A binder for this site on the autoproteolytic subunit of translesion error-prone DNA polymerase V faces mixed chemistry. Aromatic and aliphatic side chains lie among lysines and polar groups on strands and loops, so the binder must cover greasy surface while giving buried polar atoms a partner.

Target: MDGEDFFGAAYKGSKQFTQQQVKTANATGFGAAADDYAERGIDLNEQLIKNKPATFFFKMKGDAMQQAGIFDGDILIVDRSLKLVNGKIIVAVLNGELLVRRFHKNFSSAFLIPENTRYKPVNLAEFSDFKVWGVVVHSIRSFEKLI

Starting nanobody (VHH): EVQLVESGGGLVQPGGSLRLSCAASGRDISDFLVAWYRQAPGKGRELVAGIDAGGSTTYADSVKGRFTISRDNAKNTLYLQMNSLRPEDTAVYYCVAEDLADYFGARIRGKPKLYWGQGTLVTVSS

Structure prediction before any mutation:
Amino acid sequence: MDGEDFFGAAYKGSKQFTQQQVKTANATGFGAAADDYAERGIDLNEQLIKNKPATFFFKMKGDAMQQAGIFDGDILIVDRSLKLVNGKIIVAVLNGELLVRRFHKNFSSAFLIPENTRYKPVNLAEFSDFKVWGVVVHSIRSFEKLI
Amino acid sequence: EVQLVESGGGLVQPGGSLRLSCAASGRDISDFLVAWYRQAPGKGRELVAGIDAGGSTTYADSVKGRFTISRDNAKNTLYLQMNSLRPEDTAVYYCVAEDLADYFGARIRGKPKLYWGQGTLVTVSS
Repeated sequence: MDGEDFFGAAYKGSKQFTQQQVKTANATGFGAAADDYAERGIDLNEQLIKNKPATFFFKMKGDAMQQAGIFDGDILIVDRSLKLVNGKIIVAVLNGELLVRRFHKNFSSAFLIPENTRYKPVNLAEFSDFKVWGVVVHSIRSFEKLI
Repeated sequence: EVQLVESGGGLVQPGGSLRLSCAASGRDISDFLVAWYRQAPGKGRELVAGIDAGGSTTYADSVKGRFTISRDNAKNTLYLQMNSLRPEDTAVYYCVAEDLADYFGARIRGKPKLYWGQGTLVTVSS
């Protein structure tokens, strides 16, 4: 799984399972909810995705970002059209492996910062193969599973 | 492909003030990590002050409390307010921008692309 340019539900499968299914939560009130539903539907793609061709879904592996509220198994919405700005959470390729980290850049250095004290920051000056893959804009956590 | 033009340098007495401007064109300054560097005669260039895209500022110890970096994105301009000037502040001051978009490409261990202005001379002398 490491070192690949695509994981999980890649954007190339543009027909998303989540397109209008979120509306099923409105089934709790057909009368009043139907009136609201008829006037305006909730489309998570439109709510969460600003640039559909540049948006990808990743499954979070590990706990390196848990203090930022990103946990193992979360679905990450990653946008490749966004500009890199200091402090953003990014998907990075480092020596062929994908990492999710906070990007920190000042004038003398660049670091990949974990949001978990068990992990050490990575000083990018020490690596010859580093690339920002995209910016993480949302994390989606499911509570359906017992784990 | 961003052009940077400094202005506001000149001769000033010790204790005086100057405000340097760096007008950017071609691209929005908000897309860059921007800074002021200076080079005194016979010395290398040194960081004076910087401001990242998120607005966090950094200052060299020698100028803390006396210099203030700011930017105006609507005017596409970076500023350096210099107060309580001292003779050791005499230098050519340069505006510098670093394009963080370079991190999206395959990076070889090398220097990021920096855009430099032409410099503006500040002389602090009686």

All structures and effects on binding are computed by a model, not measured. Numbering runs sequentially along each chain rather than by an antibody scheme. Every substitution is in the binder and is made on the running best, initially the starting nanobody.

## Mutant 1

What does Ala101Asn in CDR3 do?

Result: It is expected to reduce affinity and is dropped. Neither version can be placed reliably on the target, so contacts offer no explanation.

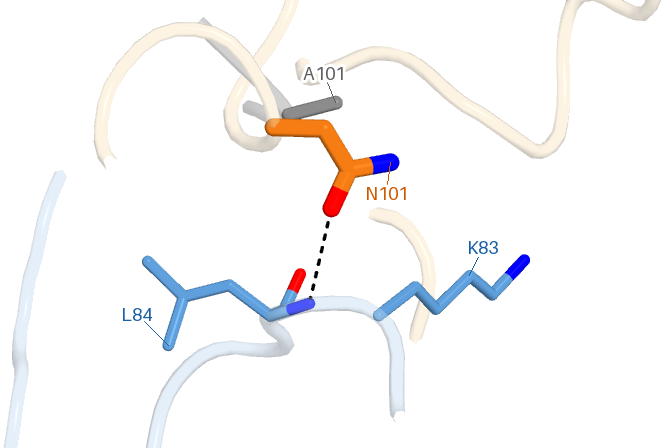
Ala101Asn near target Lys83 and Leu84, with the old side chain gray, the new one orange and target residues blue. The close-ups each come from a single predicted structure, whose polar contacts are dashed; the description keeps to bonds found in a majority of the models.

## Mutant 2

How does Thr58Glu in CDR2 fare?

Result: This mutant is predicted to bind far more tightly and becomes the running best. A defined binding mode appears, with Glu58 lying against target Asn106 and Phe107 and hydrogen bonding to Ser108 and the backbone of Phe107 and Ser108. Its carboxylate probably reaches donors that threonine cannot.

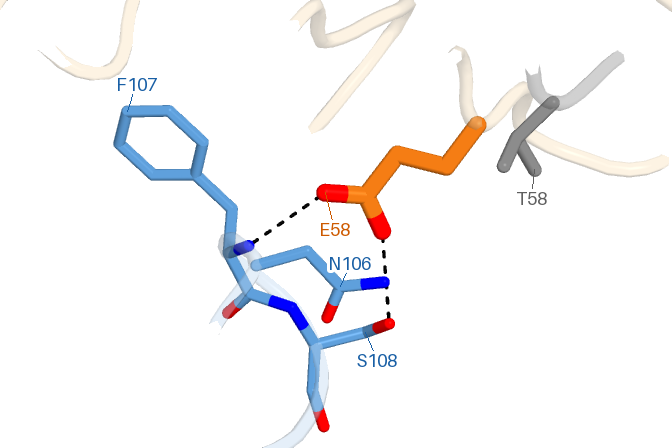
Thr58Glu with target Asn106, Phe107 and Ser108.

## Mutant 3

What follows from Glu58Val at the same position?

Result: The predicted effect is strongly negative, so Glu58 stays. Valine's side chain cannot hydrogen bond to the target loop, and, as with the similarly short threonine, no reliable complex emerges.

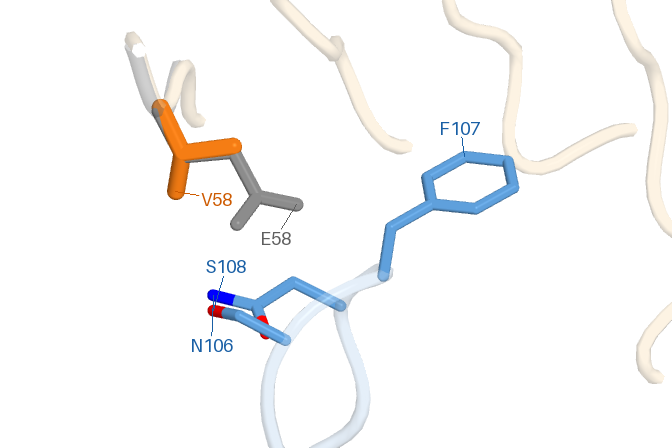
Glu58Val laid onto the earlier pose, with target Asn106, Phe107 and Ser108.

## Mutant 4

Does Glu98Thr in CDR3 change binding?

Result: It is expected to hurt greatly and is discarded. Glu98 forms a salt bridge with target Lys105 and touches Phe107. With short, neutral threonine the placement becomes uncertain, suggesting that the charge pair anchors the binder.

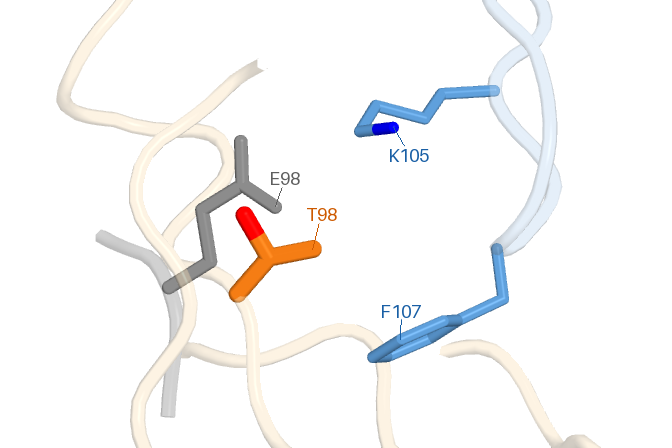
Glu98Thr with target Lys105 and Phe107.

## Mutant 5

What about Val96Thr in CDR3?

Result: Much weaker binding is predicted, and Val96 remains. Valine rests against target Phe107, whereas the mutant has no dependable pose. Threonine is nearly the same shape, so the likely cost is a hydroxyl in nonpolar surroundings.

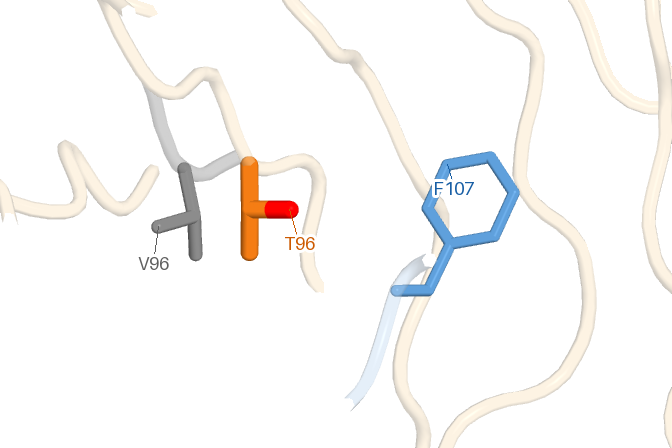
Val96Thr beside target Phe107.

## Mutant 6

How does Arg109Asn in CDR3 compare?

Result: Predicted affinity hardly moves, and the running best stands. Arg109 touches target Ser128, while asparagine finds no lasting partner. Binder Tyr103 also loses contact with target Phe103, apparently at little cost.

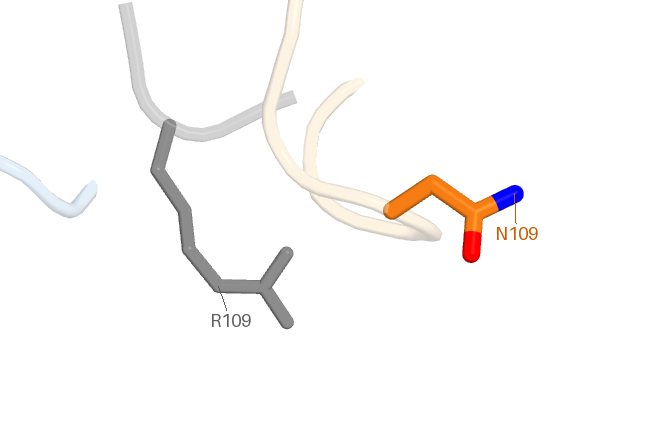
Arg109Asn, with the old binder laid onto the new pose and no target residue near enough to draw.

## Mutant 7

What happens when CDR3 takes Glu98Phe, Ile108Phe, Arg109Thr and Leu114Trp together?

Result: The set is expected to reduce affinity sharply and is rejected. No reliable pose remains. Binder Ile108 and Leu114 only graze the target, and Arg109 touches target Ser128. Losing the salt bridge from Glu98 to target Lys105 is a plausible cause, given mutant 4, but is not isolated here.

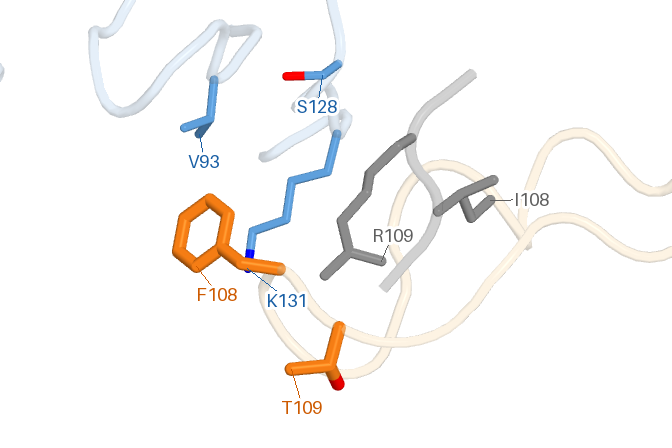
Ile108Phe and Arg109Thr laid onto the earlier pose, with target Val93, Ser128 and Lys131.

## Mutant 8

What is the effect of Tyr103Arg in CDR3?

Result: The mutant is predicted to bind more weakly, so Tyr103 stays. Tyrosine nestles among target Leu84, Phe103, Lys105, Phe130 and Val132, sharing a backbone hydrogen bond with Val132. Arginine holds no steady contact, probably because its charge suits neither the hydrophobic patch nor the lysine.

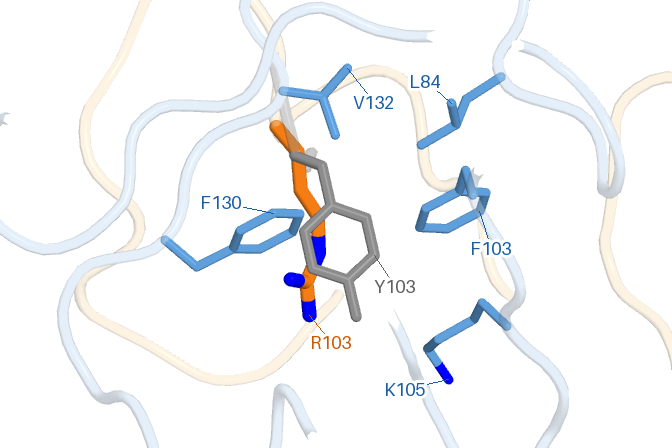
Tyr103Arg with target Leu84, Phe103, Lys105, Phe130 and Val132.

## Mutant 9

Does Asp31Thr in CDR1 help or hurt?

Result: It is expected to help and joins the running best. A salt bridge with target Lys83 gives way to packing against Lys83 and Val85. Binder Ala53 and Leu100 gain contacts with target Val85 and Phe103, respectively, though binder Tyr103 leaves target Leu84. The added packing seems to outweigh the charge pair.

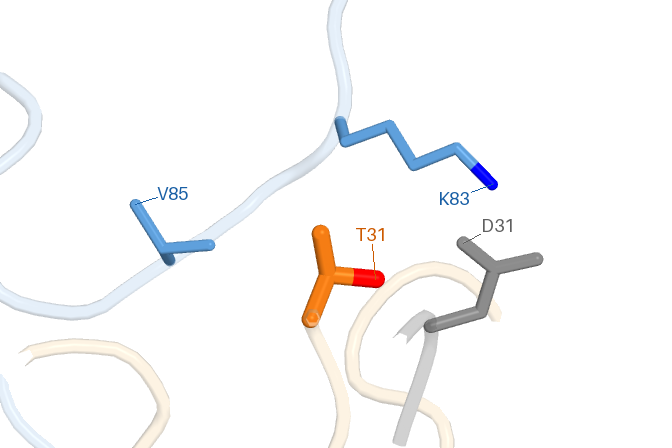
Asp31Thr with target Lys83 and Val85.

## Mutant 10

What does Ile108Tyr in CDR3 do?

Result: The predicted effect is neutral, and it is not adopted. Isoleucine only brushes target Asp129, and tyrosine only brushes Ser128 and Phe130, so neither appears to contribute much.

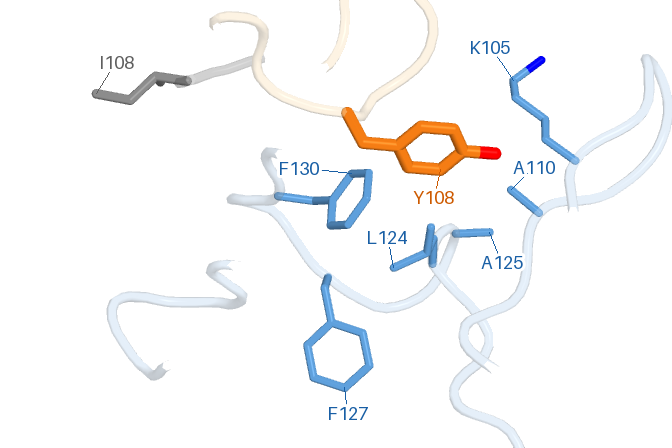
Ile108Tyr, with the old binder laid onto the new pose, near target residues including Phe127 and Phe130.

## Mutant 11

How does Val34Leu in CDR1 fare?

Result: It is expected to enhance affinity and is carried forward. Both side chains make only glancing contact with target Phe107, which leaves the gain unexplained.

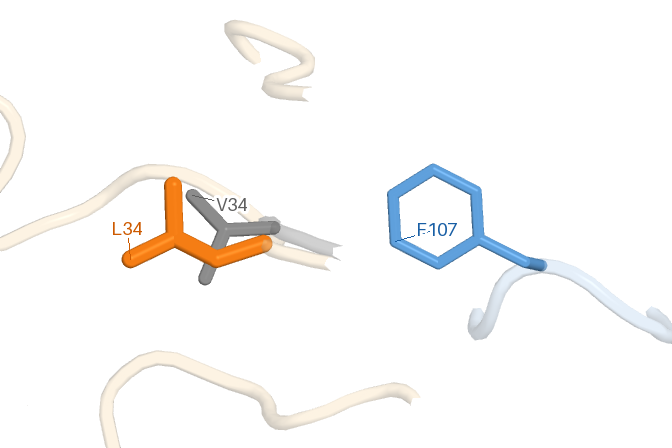
Val34Leu near target Phe107.

## Mutant 12

What does Arg109Asn do with Thr31 and Leu34 in the binder?

Result: Predicted binding is again about the same, and the running best is unchanged. Arg109 packs against target Ser128 and shares a backbone hydrogen bond with it, while asparagine merely grazes it. These contacts look dispensable.

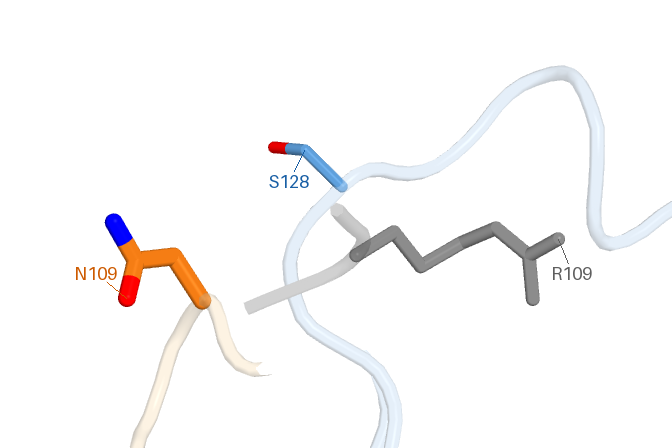
Arg109Asn near target Ser128, with the old binder laid onto the new pose.

## Mutant 13

What comes of Phe104Glu in CDR3?

Result: The predicted effect is negative, so Phe104 is retained. Its ring covers target Leu84, Val132 and Trp133, whereas glutamate touches only Val132. Binder Tyr103 also loses its backbone hydrogen bond, and binder Arg27 approaches the like charge of target Lys83. A carboxylate probably fits this greasy surface poorly.

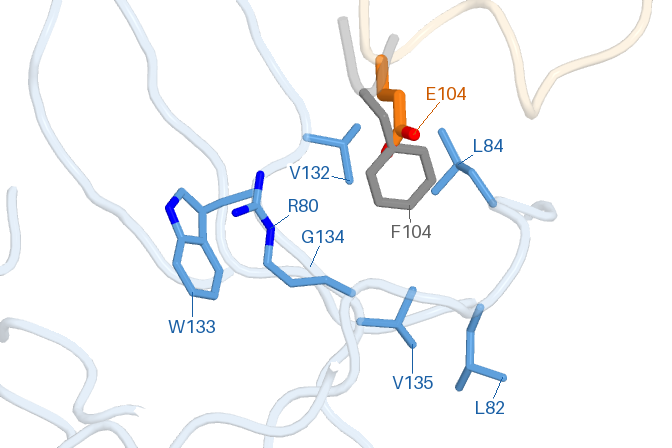
Phe104Glu with target residues including Leu84, Val132 and Trp133.

## Mutant 14

How do Leu33Ala, Glu58Asp, Phe104Leu and Arg109Asn, spanning all three CDRs, act together?

Result: They are expected to hurt badly and are dropped. The binder's placement becomes uncertain. Shortening Leu33 may remove packing against target Lys105, Asn106 and Phe107, Asp58 may fall short of the target loop, and Leu104 offers less surface than a ring. The blame cannot be apportioned.

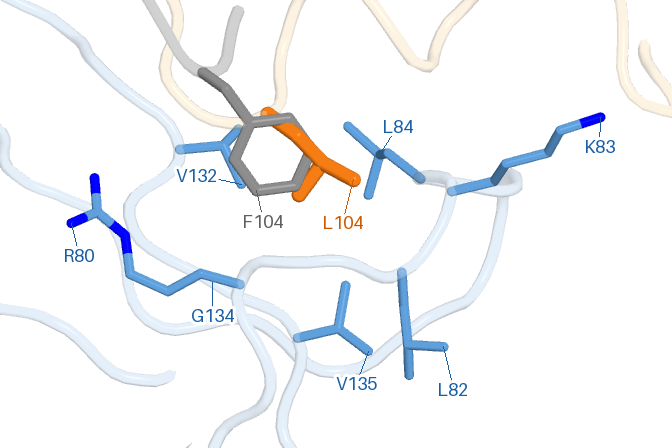
Phe104Leu with target residues including Leu84, Val132 and Gly134.

## Mutant 15

What about Ala35Ser in CDR1?

Result: This mutant is predicted to bind far more weakly, and Ala35 stays. Alanine sits against target Phe107, which serine scarcely touches. Binder Tyr37 also loses that ring, and binder Leu33 and Glu58 stop packing against target Asn106. As in mutant 5, a hydroxyl seems unwelcome beside the ring.

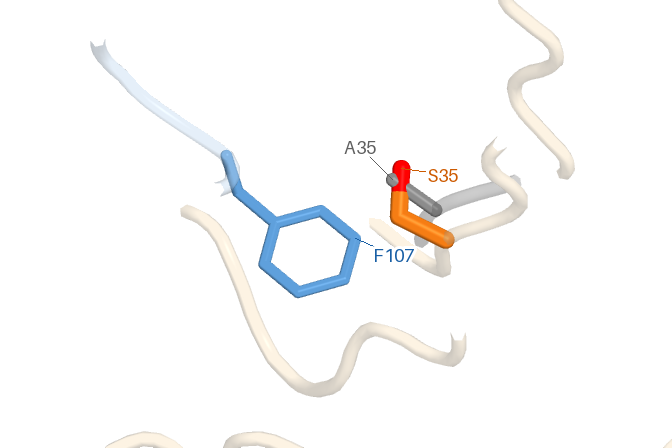
Ala35Ser beside target Phe107.

## Mutant 16

What happens with Ala101Asn, Ala106Ser, Ile108Pro and Arg109Asn, all in CDR3?

Result: The predicted effect is positive, and all four enter the running best. Ala101 has no stable partner, but Asn101 lies against target Lys83 and hydrogen bonds to the Leu84 backbone. Binder Ser106, Pro108 and Asn109 only skim the target, and the backbone bond to target Ser128 is lost. Asn101 may contribute, but it is not isolated here and is unfavorable in mutant 1, so any benefit would depend on other substitutions.

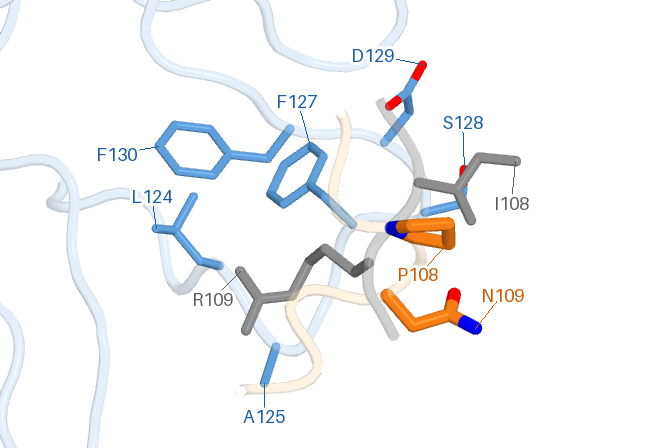
Arg109Asn and Ile108Pro with target residues including Ser128, Asp129 and Phe130.

## Mutant 17

How does CDR3 respond to Leu100Lys, Asn101Leu, Arg107Tyr and Pro108Leu?

Result: The combination is expected to reduce affinity greatly and is not kept. No trustworthy pose remains. Lysine brings charge where Leu100 meets target Leu84 and Phe103, and Leu101 cannot make asparagine's side-chain hydrogen bond. Binder Arg107 and Pro108 have only faint contacts to lose, making the first two substitutions likelier, though unproven, causes.

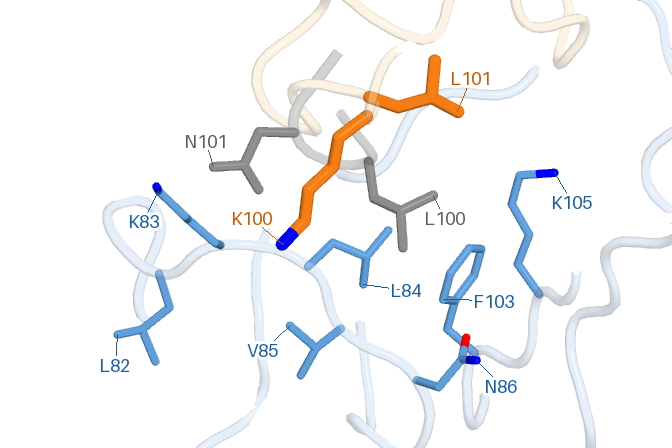
Leu100Lys and Asn101Leu with target residues including Lys83, Leu84 and Phe103.

## What this target wants

Mutant 16 is the overall best and is predicted to bind far more tightly than the start. It carries Asp31Thr, Val34Leu, Thr58Glu, Ala101Asn, Ala106Ser, Ile108Pro and Arg109Asn.

Final sequence: EVQLVESGGGLVQPGGSLRLSCAASGRDISTFLLAWYRQAPGKGRELVAGIDAGGSTEYADSVKGRFTISRDNAKNTLYLQMNSLRPEDTAVYYCVAEDLNDYFGSRPNGKPKLYWGQGTLVTVSS

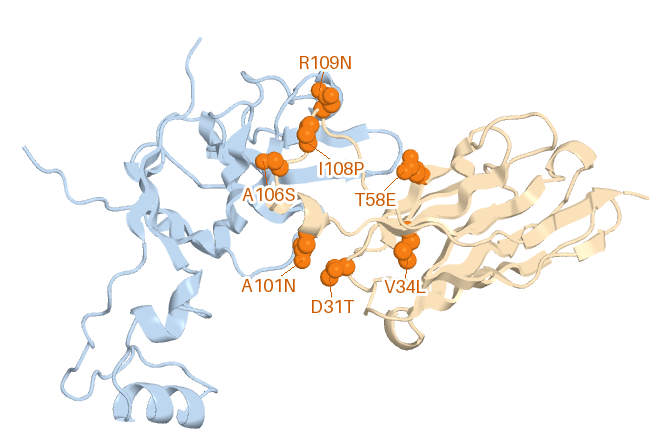
The final complex, with the target pale blue, the binder pale orange and side chains that differ from the start as orange spheres.

The predictions favor a largely nonpolar cradle for target Phe107, built from binder Leu33, Ala35 and framework Tyr37 and Leu47, with valine preferred at 96 and leucine at 34. They also favor two binder glutamates: Glu58 to hydrogen bond with target Phe107 and Ser108, and Glu98 to pair with target Lys105.

The target patch around Leu84, Phe103, Val132 and Trp133 is best matched by binder Leu100 and the aromatic Tyr103 and Phe104. Near target Lys83, binder Thr31 is preferred to aspartate, and Asn101 can reach the target backbone. Binder positions 108 and 109 appear tolerant. The predictions argue against hydroxyls at binder positions 35 and 96, short side chains at 58 and 98, and charges at 103 and 104.